The starting design was an antibody Fv modelled against the ribonuclease P protein component of a Marinimicrobia bacterium. Its heavy chain lay across the target's strands, while its light chain met a basic, helical patch. All structures and outcomes here came from prediction, and none was tested experimentally.

Target sequence: MKASKSLYFRDLSFKYSKSSRPEMGLIVSKKYGNAVQRNLFKRRCRSIFKSIIVDRAIGCALVVRPKKRGVTYISIKESFNSIYDKLSN

Starting design: VH: QVQLQQSGAEVKKPGSSVKVSCKASGGSSDFYPISWVRQAPGQGLEWMGGIFLIDGTTNYAQKFQGRVTITADESTSTAYMELSSLRSEDTAVYYCAQGNLFNWALDYWGKGTLVTVSS VL: SYVLTQPPSASGTPGQRVAISCSGSNSNSDATPIHWYQQLPGAAPKLLIYSYTKRASGVPDRFSGSNSGTSASLAISRLQSEDEADYYCAAWDDADLTHVFGGGTKVTVL

The two are predicted to dock like this:
Amino acid sequence: MKASKSLYFRDLSFKYSKSSRPEMGLIVSKKYGNAVQRNLFKRRCRSIFKSIIVDRAIGCALVVRPKKRGVTYISIKESFNSIYDKLSN
Amino acid sequence: QVQLQQSGAEVKKPGSSVKVSCKASGGSSDFYPISWVRQAPGQGLEWMGGIFLIDGTTNYAQKFQGRVTITADESTSTAYMELSSLRSEDTAVYYCAQGNLFNWALDYWGKGTLVTVSS
Amino acid sequence: SYVLTQPPSASGTPGQRVAISCSGSNSNSDATPIHWYQQLPGAAPKLLIYSYTKRASGVPDRFSGSNSGTSASLAISRLQSEDEADYYCAAWDDADLTHVFGGGTKVTVL
Repeated sequence: MKASKSLYFRDLSFKYSKSSRPEMGLIVSKKYGNAVQRNLFKRRCRSIFKSIIVDRAIGCALVVRPKKRGVTYISIKESFNSIYDKLSN
Repeated sequence: QVQLQQSGAEVKKPGSSVKVSCKASGGSSDFYPISWVRQAPGQGLEWMGGIFLIDGTTNYAQKFQGRVTITADESTSTAYMELSSLRSEDTAVYYCAQGNLFNWALDYWGKGTLVTVSS
Repeated sequence: SYVLTQPPSASGTPGQRVAISCSGSNSNSDATPIHWYQQLPGAAPKLLIYSYTKRASGVPDRFSGSNSGTSASLAISRLQSEDEADYYCAAWDDADLTHVFGGGTKVTVL
């Protein structure tokens, strides 16, 4: 029962733990936006997670929450790049 | 790998409350959420609510909103489900189950806690 | 709101193939793919199939899952007496942050 870590970036909150396989949970409440807006955010996170974490075989489990409405694709990508740098070092 | 150990059976009177515990052990068990699922005799599975251990966030099924409280003690890796204002129809086996965050399947289940509500 | 519907029962003789359907009340784009749980008499449920088609660890390959769109099917080939159990389909509703179970299907081996 172990150590999970919290990492906070401008627009996203991450919690993470070591894992033998890359996994991600997305927690996007209805306060973020309507169904279209929530699904767009989720699809972008999944795509970016695949390219930055999964395809690079980083062994982690993540919980990701948006900290505000209207989080942009670029902000998501920059946040995941920062997570990658933190986890790969 | 993960084991979920639940507290023992309870007999309760109508109007009282019950608090069932679920201690997780093995692996990274503190990271993943715990759900509570009950099953009345001869009936199907009924999700009551859950807690995301990582940050303490809870969600409850509408049917139980106001009567169920789910909490966790991170230091002991234990989740609790408290059901108040018990009625005879609350007689059921109460399971805890640990889900993952990626496909949300309930990977591990406790053995269940029988709660009997009778006068 | 999101509801999963299963037949209440299914049956077969040893060696047959039995299939159980599970359909959503639909168009819930926030629901996960369907998972299946087996509950043997007197036991806790256990994960059998996840994400429509993937077998959980230790599950024999005579259990298989499939889907057509968001409708799912669990098939048990080479039916054995120990397969007599209740089977539940389930999904996570990502909009309401809730788990949803079907009503269950009792499989009887004749």

Residues are numbered sequentially along each chain, not by an antibody scheme. Heavy Phe31 nestled among target residues including Lys15, Tyr16, Ala61 and Val63, and heavy Asp55 paired with target Arg65. Light Asp30, Asp94 and Asp96 formed salt bridges among target Lys30, Arg38 and Lys42. Each mutant was built on the best design so far, the parent.

## Mutant 1

Heavy G27Y, Y32W and F102L were combined with light D96R. Gly27 had no steady contact, Tyr32 hydrogen-bonded to target Glu23, Phe102 packed against that same glutamate, and Asp96 paired with target Lys30. The mutant scored below the parent. No reliable pose emerged, so blame could not be assigned, though an arginine facing lysine may have been repelled.

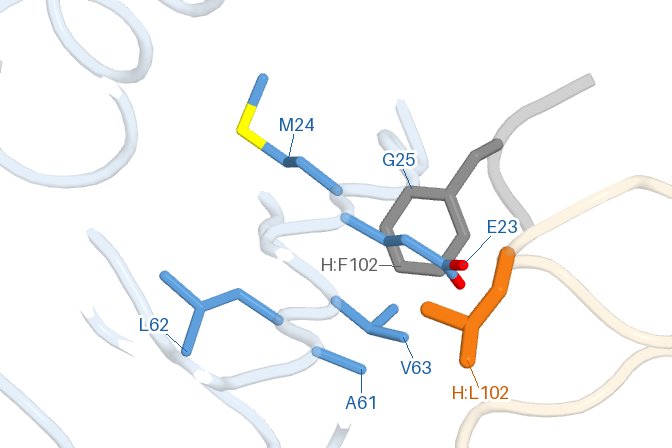
Heavy F102L near target Glu23, Ala61 and Val63, with the old side chain gray, the new one orange and target residues blue. The close-ups each come from a single predicted structure, whose polar contacts are dashed; the text goes by what most predictions agree on, which may be fewer bonds.

## Mutant 2

Heavy S28I replaced a CDR-H1 serine that grazed target Ser17. It scored far above the parent and took its place. Ile28 made no steady contact, but the pose shifted: heavy Asp30 reached target Ser4 and Lys15, while heavy Phe31 left target Ser17 and Leu62, and heavy Tyr32 lost its hydrogen bond. The benefit was probably indirect, through reseating the loop.

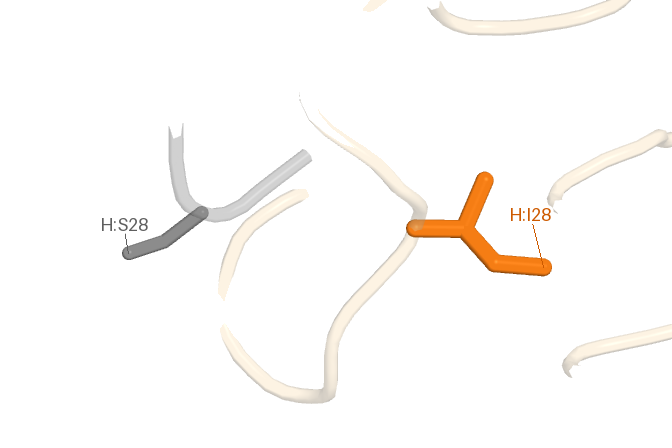
Heavy S28I, with the old binder laid onto the new pose and no target residue close enough to draw.

## Mutant 3

Light N28D and Y52N changed residues with no steady hold on the target. Scoring above the parent, the pair was carried forward. Asp28 touched target Ala35 and hydrogen-bonded to Asn39, while light Asn52 stayed unengaged. Light Asp94 gained target Arg38 as light Asp30 lost its salt bridges. Extra negative charge plausibly suited this basic patch, although neither substitution was tested alone.

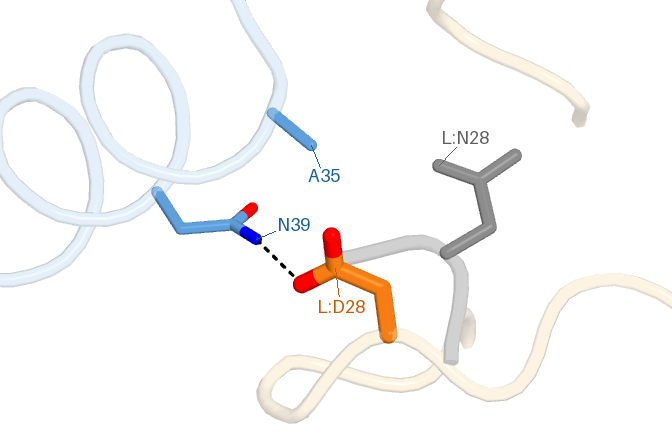
Light N28D beside target Ala35 and Asn39, with the old binder laid onto the new pose.

## Mutant 4

Heavy F102L and W104V altered CDR-H3, where Phe102 rested on target Glu23, Met24 and Ala61, and Trp104 brushed target Leu26 and Ile27. The result scored far below the parent. The complex could not be placed with confidence, perhaps because the smaller side chains covered too little of the strands.

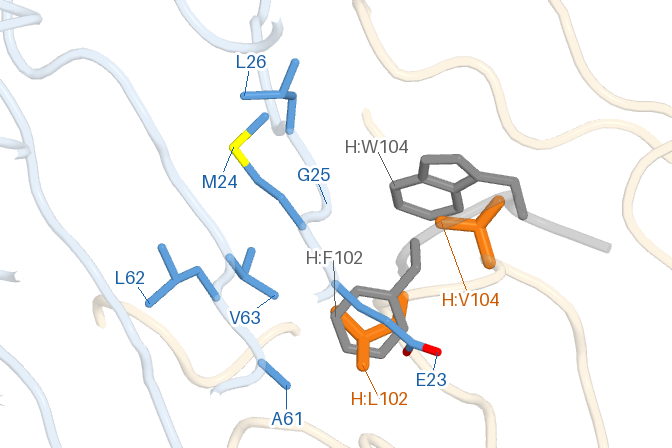
Heavy F102L and W104V near target Glu23, Met24, Leu26 and Ala61.

## Mutant 5

Heavy F31M and W104F came with light D28Q and D94N. Phe31 occupied its site by target Tyr16, Trp104 skimmed target Ile27, Asp28 bonded to target Asn39, and Asp94 bridged target Arg38 and Lys42. Together they scored far below the parent. Met31 kept the same neighbours and Phe104 packed on Ile27, but Gln28 disengaged and Asn94 traded its salt bridges for a hydrogen bond to the target's Leu26 backbone. Losing the charges was a plausible cause.

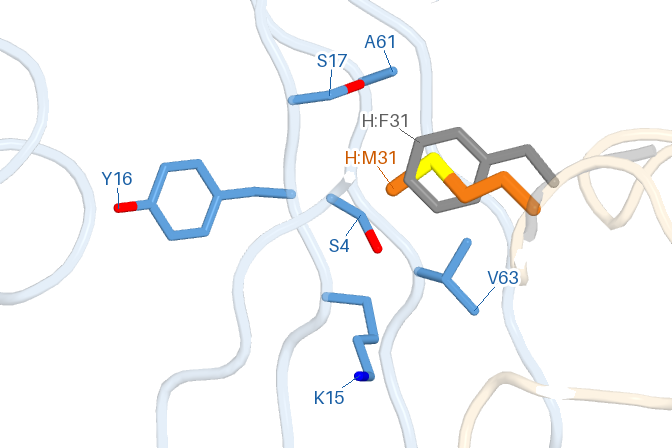
Heavy F31M among target Ser4, Lys15, Tyr16, Ala61 and Val63.

## Mutant 6

Heavy Y32N and light D94Y replaced a tyrosine lying against target Met1 and the aspartate between target Arg38 and Lys42. This mutant scored far below the parent. With no dependable pose, the lost packing and lost charge both remained suspects.

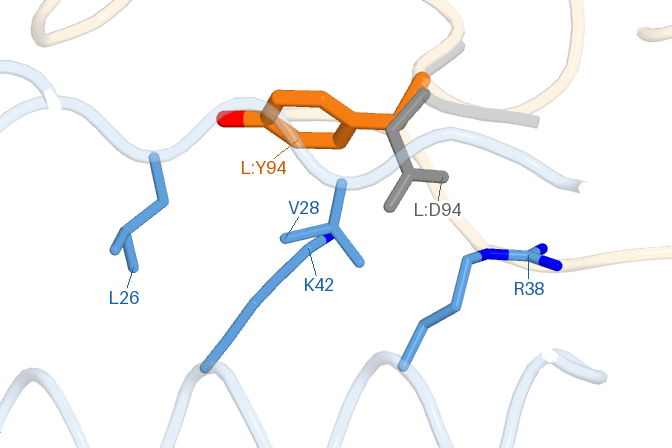
Light D94Y near target Arg38 and Lys42.

## Mutant 7

Heavy S29E, L101F and F102L were joined by light L97F. Ser29 grazed target Met1, Leu101 touched target Val63, Phe102 covered target Met24 and its neighbours, and Leu97 met target Ser29. The combination scored far below the parent. Its pose was uncertain, as with both earlier mutants carrying F102L, though that substitution never appeared alone.

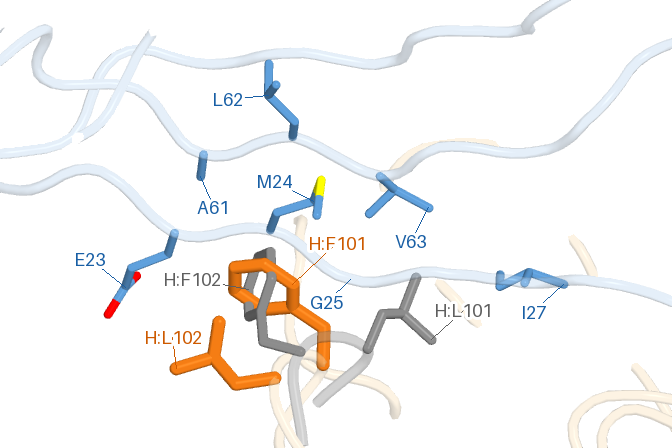
Heavy L101F and F102L near target Glu23, Met24, Ala61 and Val63.

## Mutant 8

Heavy I54P and L101I accompanied light D28E and D94E. Ile54 and Leu101 both packed on target Val63, and Ile54 also held target Lys15 through packing and a backbone hydrogen bond. The aspartates engaged target Asn39, Arg38 and Lys42. Again the mutant scored far below the parent. Ile101 kept Val63 and the glutamates divided Arg38 and Lys42 between them, but Pro54 only brushed target Ser4. Proline's poorer reach and missing backbone NH may have contributed.

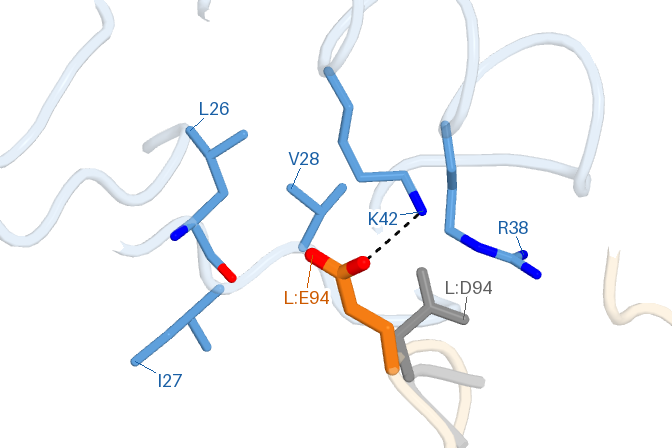
Light D94E near target Arg38 and Lys42.

## Mutant 9

The heavy chain received G26R, I54F, G56D and W104F. Neither glycine had a steady contact, Ile54 lay on target Lys15 and Val63, and Trp104 grazed target Leu26 and Ile27. This set scored above the parent and succeeded it. Arg26 formed a backbone hydrogen bond with target Met1, Phe54 extended to target Arg65, and Phe104 settled on Ile27, while Asp56 stayed free. Heavy Asp30 also regained its salt bridge to Lys15, and light Ala95 bonded to the target's Lys30 backbone. Broader packing may have helped, but the credit could not be divided.

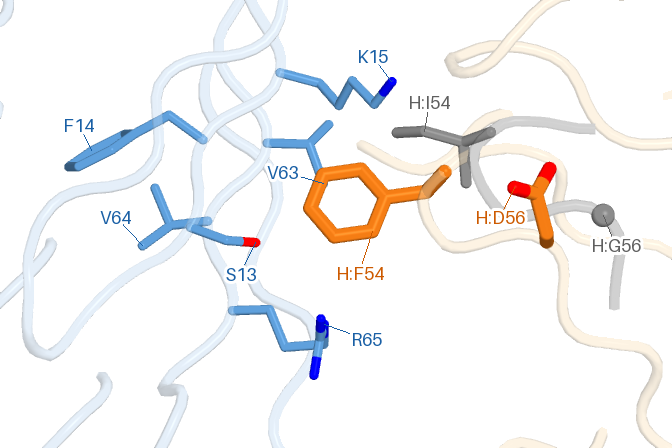
Heavy I54F and G56D near target Lys15, Val63 and Arg65.

## Mutant 10

Light D28E and D94Y replaced aspartates that now both paired with target Arg38, with Asp94 also holding target Lys42. The pair scored below the parent. Glu28 lost steady contact, and Tyr94 only skimmed the surface around Lys42. New hydrogen bonds from light Ser29 apparently did not make up for the salt bridges.

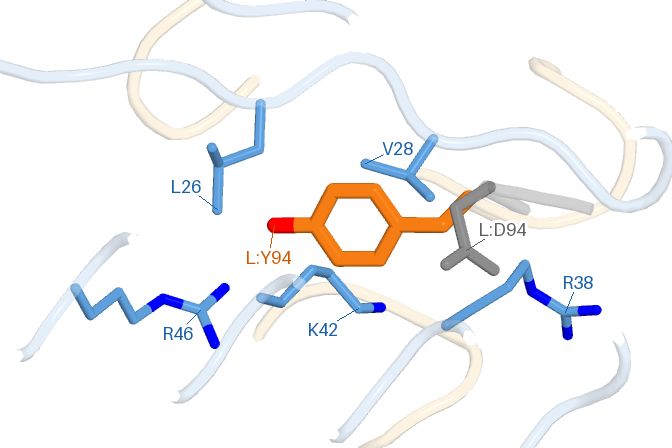
Light D94Y near target Leu26, Val28, Arg38, Lys42 and Arg46.

## Mutant 11

Heavy F104W restored tryptophan where phenylalanine lay on target Ile27, and light T32S changed a residue with no steady contact. The mutant scored below the parent. Trp104 still packed on Ile27 and Ser32 remained unengaged, so the contacts left the drop unexplained.

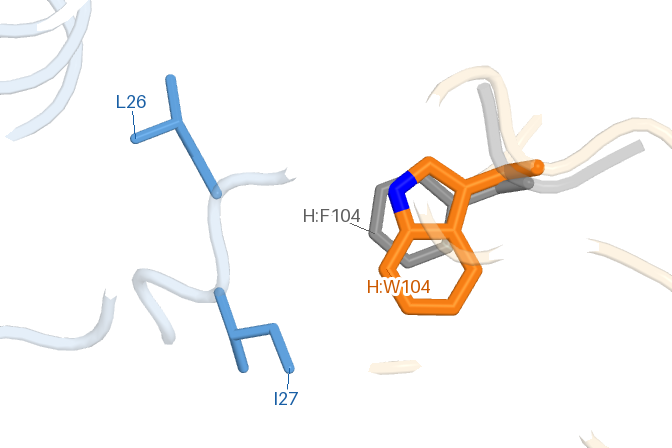
Heavy F104W beside target Leu26 and Ile27.

## Mutant 12

Heavy D30S and F54I were made with light D28N and A95S. Asp30 held target Ser4 and Lys15, Phe54 spanned target Lys15, Val63 and Arg65, Asp28 paired with target Arg38, and Ala95 bonded to the target's Lys30 backbone. These changes scored below the parent. Ser95 preserved its bond, but Ser30 kept only Ser4, Asn28 merely grazed target Ala35, Ile54 no longer reached Arg65, and heavy Phe104 left target Ile27. The lost salt bridges likely contributed.

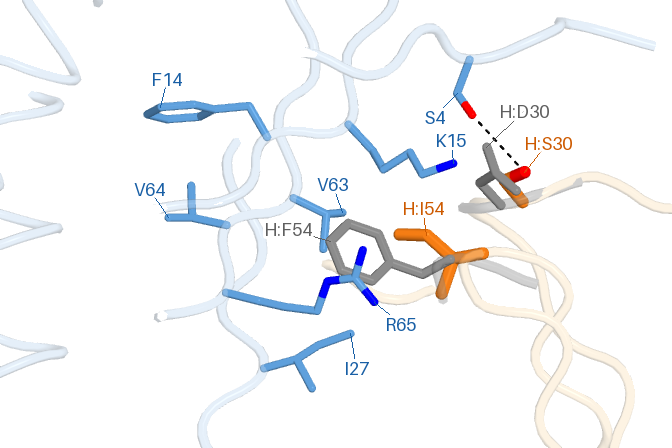
Heavy F54I and D30S near target Ser4, Lys15, Val63 and Arg65.

## Mutant 13

Heavy F54E put an acid in place of the ring covering target Lys15, Val63 and Arg65. It scored about level with the parent, which was retained. Glu54 formed a salt bridge with Lys15, while heavy Asp55 lost its own with Arg65. Charge pairing seemed able to stand in for aromatic packing here.

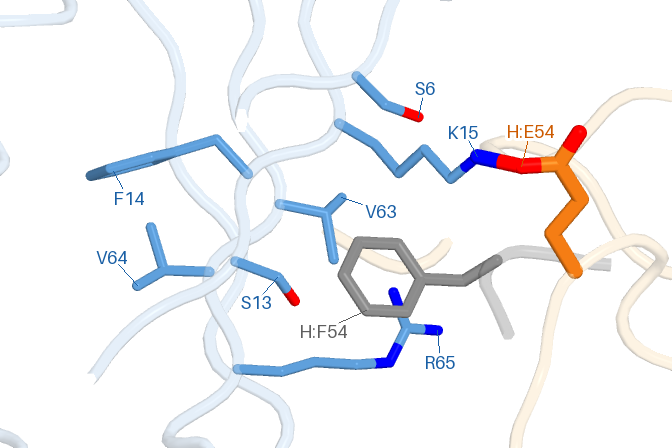
Heavy F54E near target Lys15, Val63 and Arg65.

## Mutant 14

Heavy F102Y added a hydroxyl to the ring lying on target Glu23, Met24 and Ala61. That alone scored far below the parent. Tyr102 kept Glu23 and Ala61 but lost Met24, suggesting a snug site with little tolerance for an extra polar group.

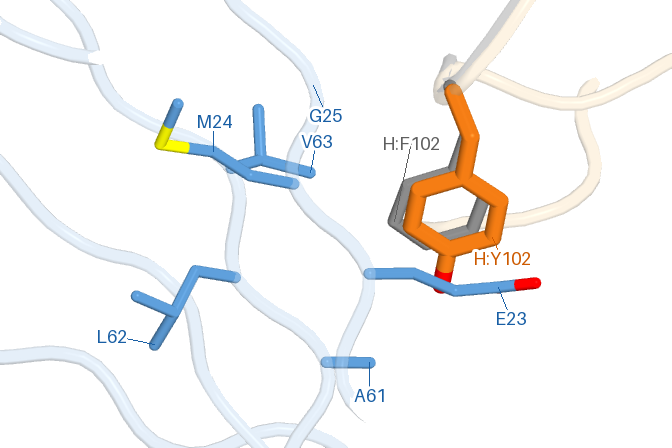
Heavy F102Y near target Glu23, Met24 and Ala61.

## Mutant 15

Heavy F104L exchanged the ring on target Ile27 for a branched side chain. The mutant scored far below the parent. Leu104 made no steady contact, even as heavy Phe54 picked up Ile27, so this position probably needed an aromatic ring's reach.

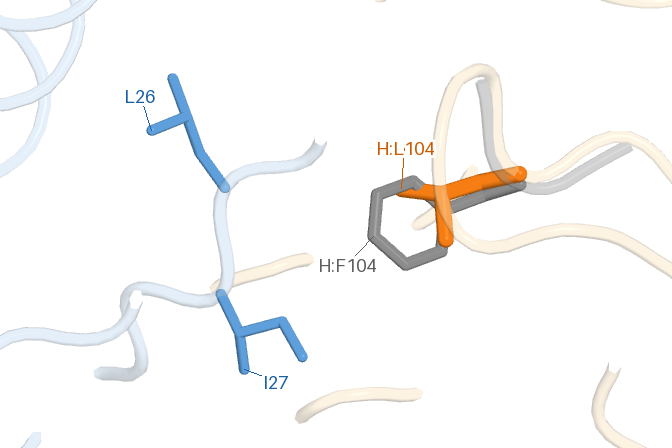
Heavy F104L beside target Leu26 and Ile27.

## What the target wanted

Mutant 9 was the best overall, scoring far above the start with a confidently predicted interface. It carried heavy G26R, S28I, I54F, G56D and W104F, plus light N28D and Y52N.

Final design: VH: QVQLQQSGAEVKKPGSSVKVSCKASRGISDFYPISWVRQAPGQGLEWMGGIFLFDDTTNYAQKFQGRVTITADESTSTAYMELSSLRSEDTAVYYCAQGNLFNFALDYWGKGTLVTVSS VL: SYVLTQPPSASGTPGQRVAISCSGSNSDSDATPIHWYQQLPGAAPKLLIYSNTKRASGVPDRFSGSNSGTSASLAISRLQSEDEADYYCAAWDDADLTHVFGGGTKVTVL

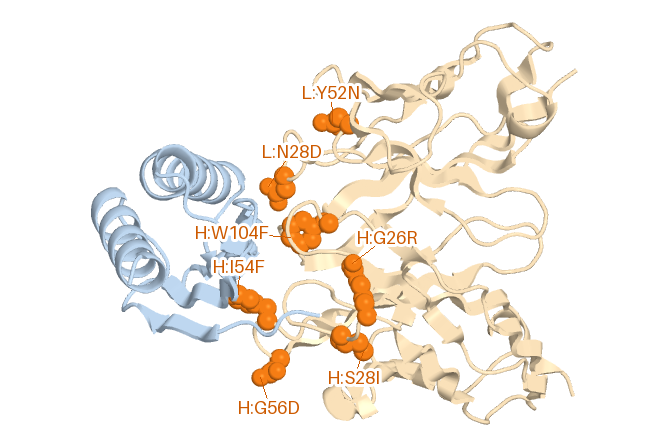
The whole final complex, with the target pale blue, the binder pale orange and side chains differing from the start as orange spheres.

The predictions favored hydrophobic cover over the target's strands, most clearly heavy Phe102 on Met24 and Ala61 and heavy Phe104 on Ile27. Heavy Phe31 and Leu101 completed that cover around target Val63, though neither was changed alone. Heavy position 54 accepted either phenylalanine or glutamate, and heavy Ile28 helped without steadily touching the target.

Around this core, the predictions favored aspartates facing the target's basic residues: heavy Asp30 at Lys15, light Asp28 and Asp94 at Arg38 and Lys42, and light Asp96 at Lys30. Mutants that neutralized, lengthened or reversed these acids all scored below their parents, although always with several substitutions at once. The clearest things to avoid were a hydroxyl on heavy Phe102 and loss of the ring at heavy position 104.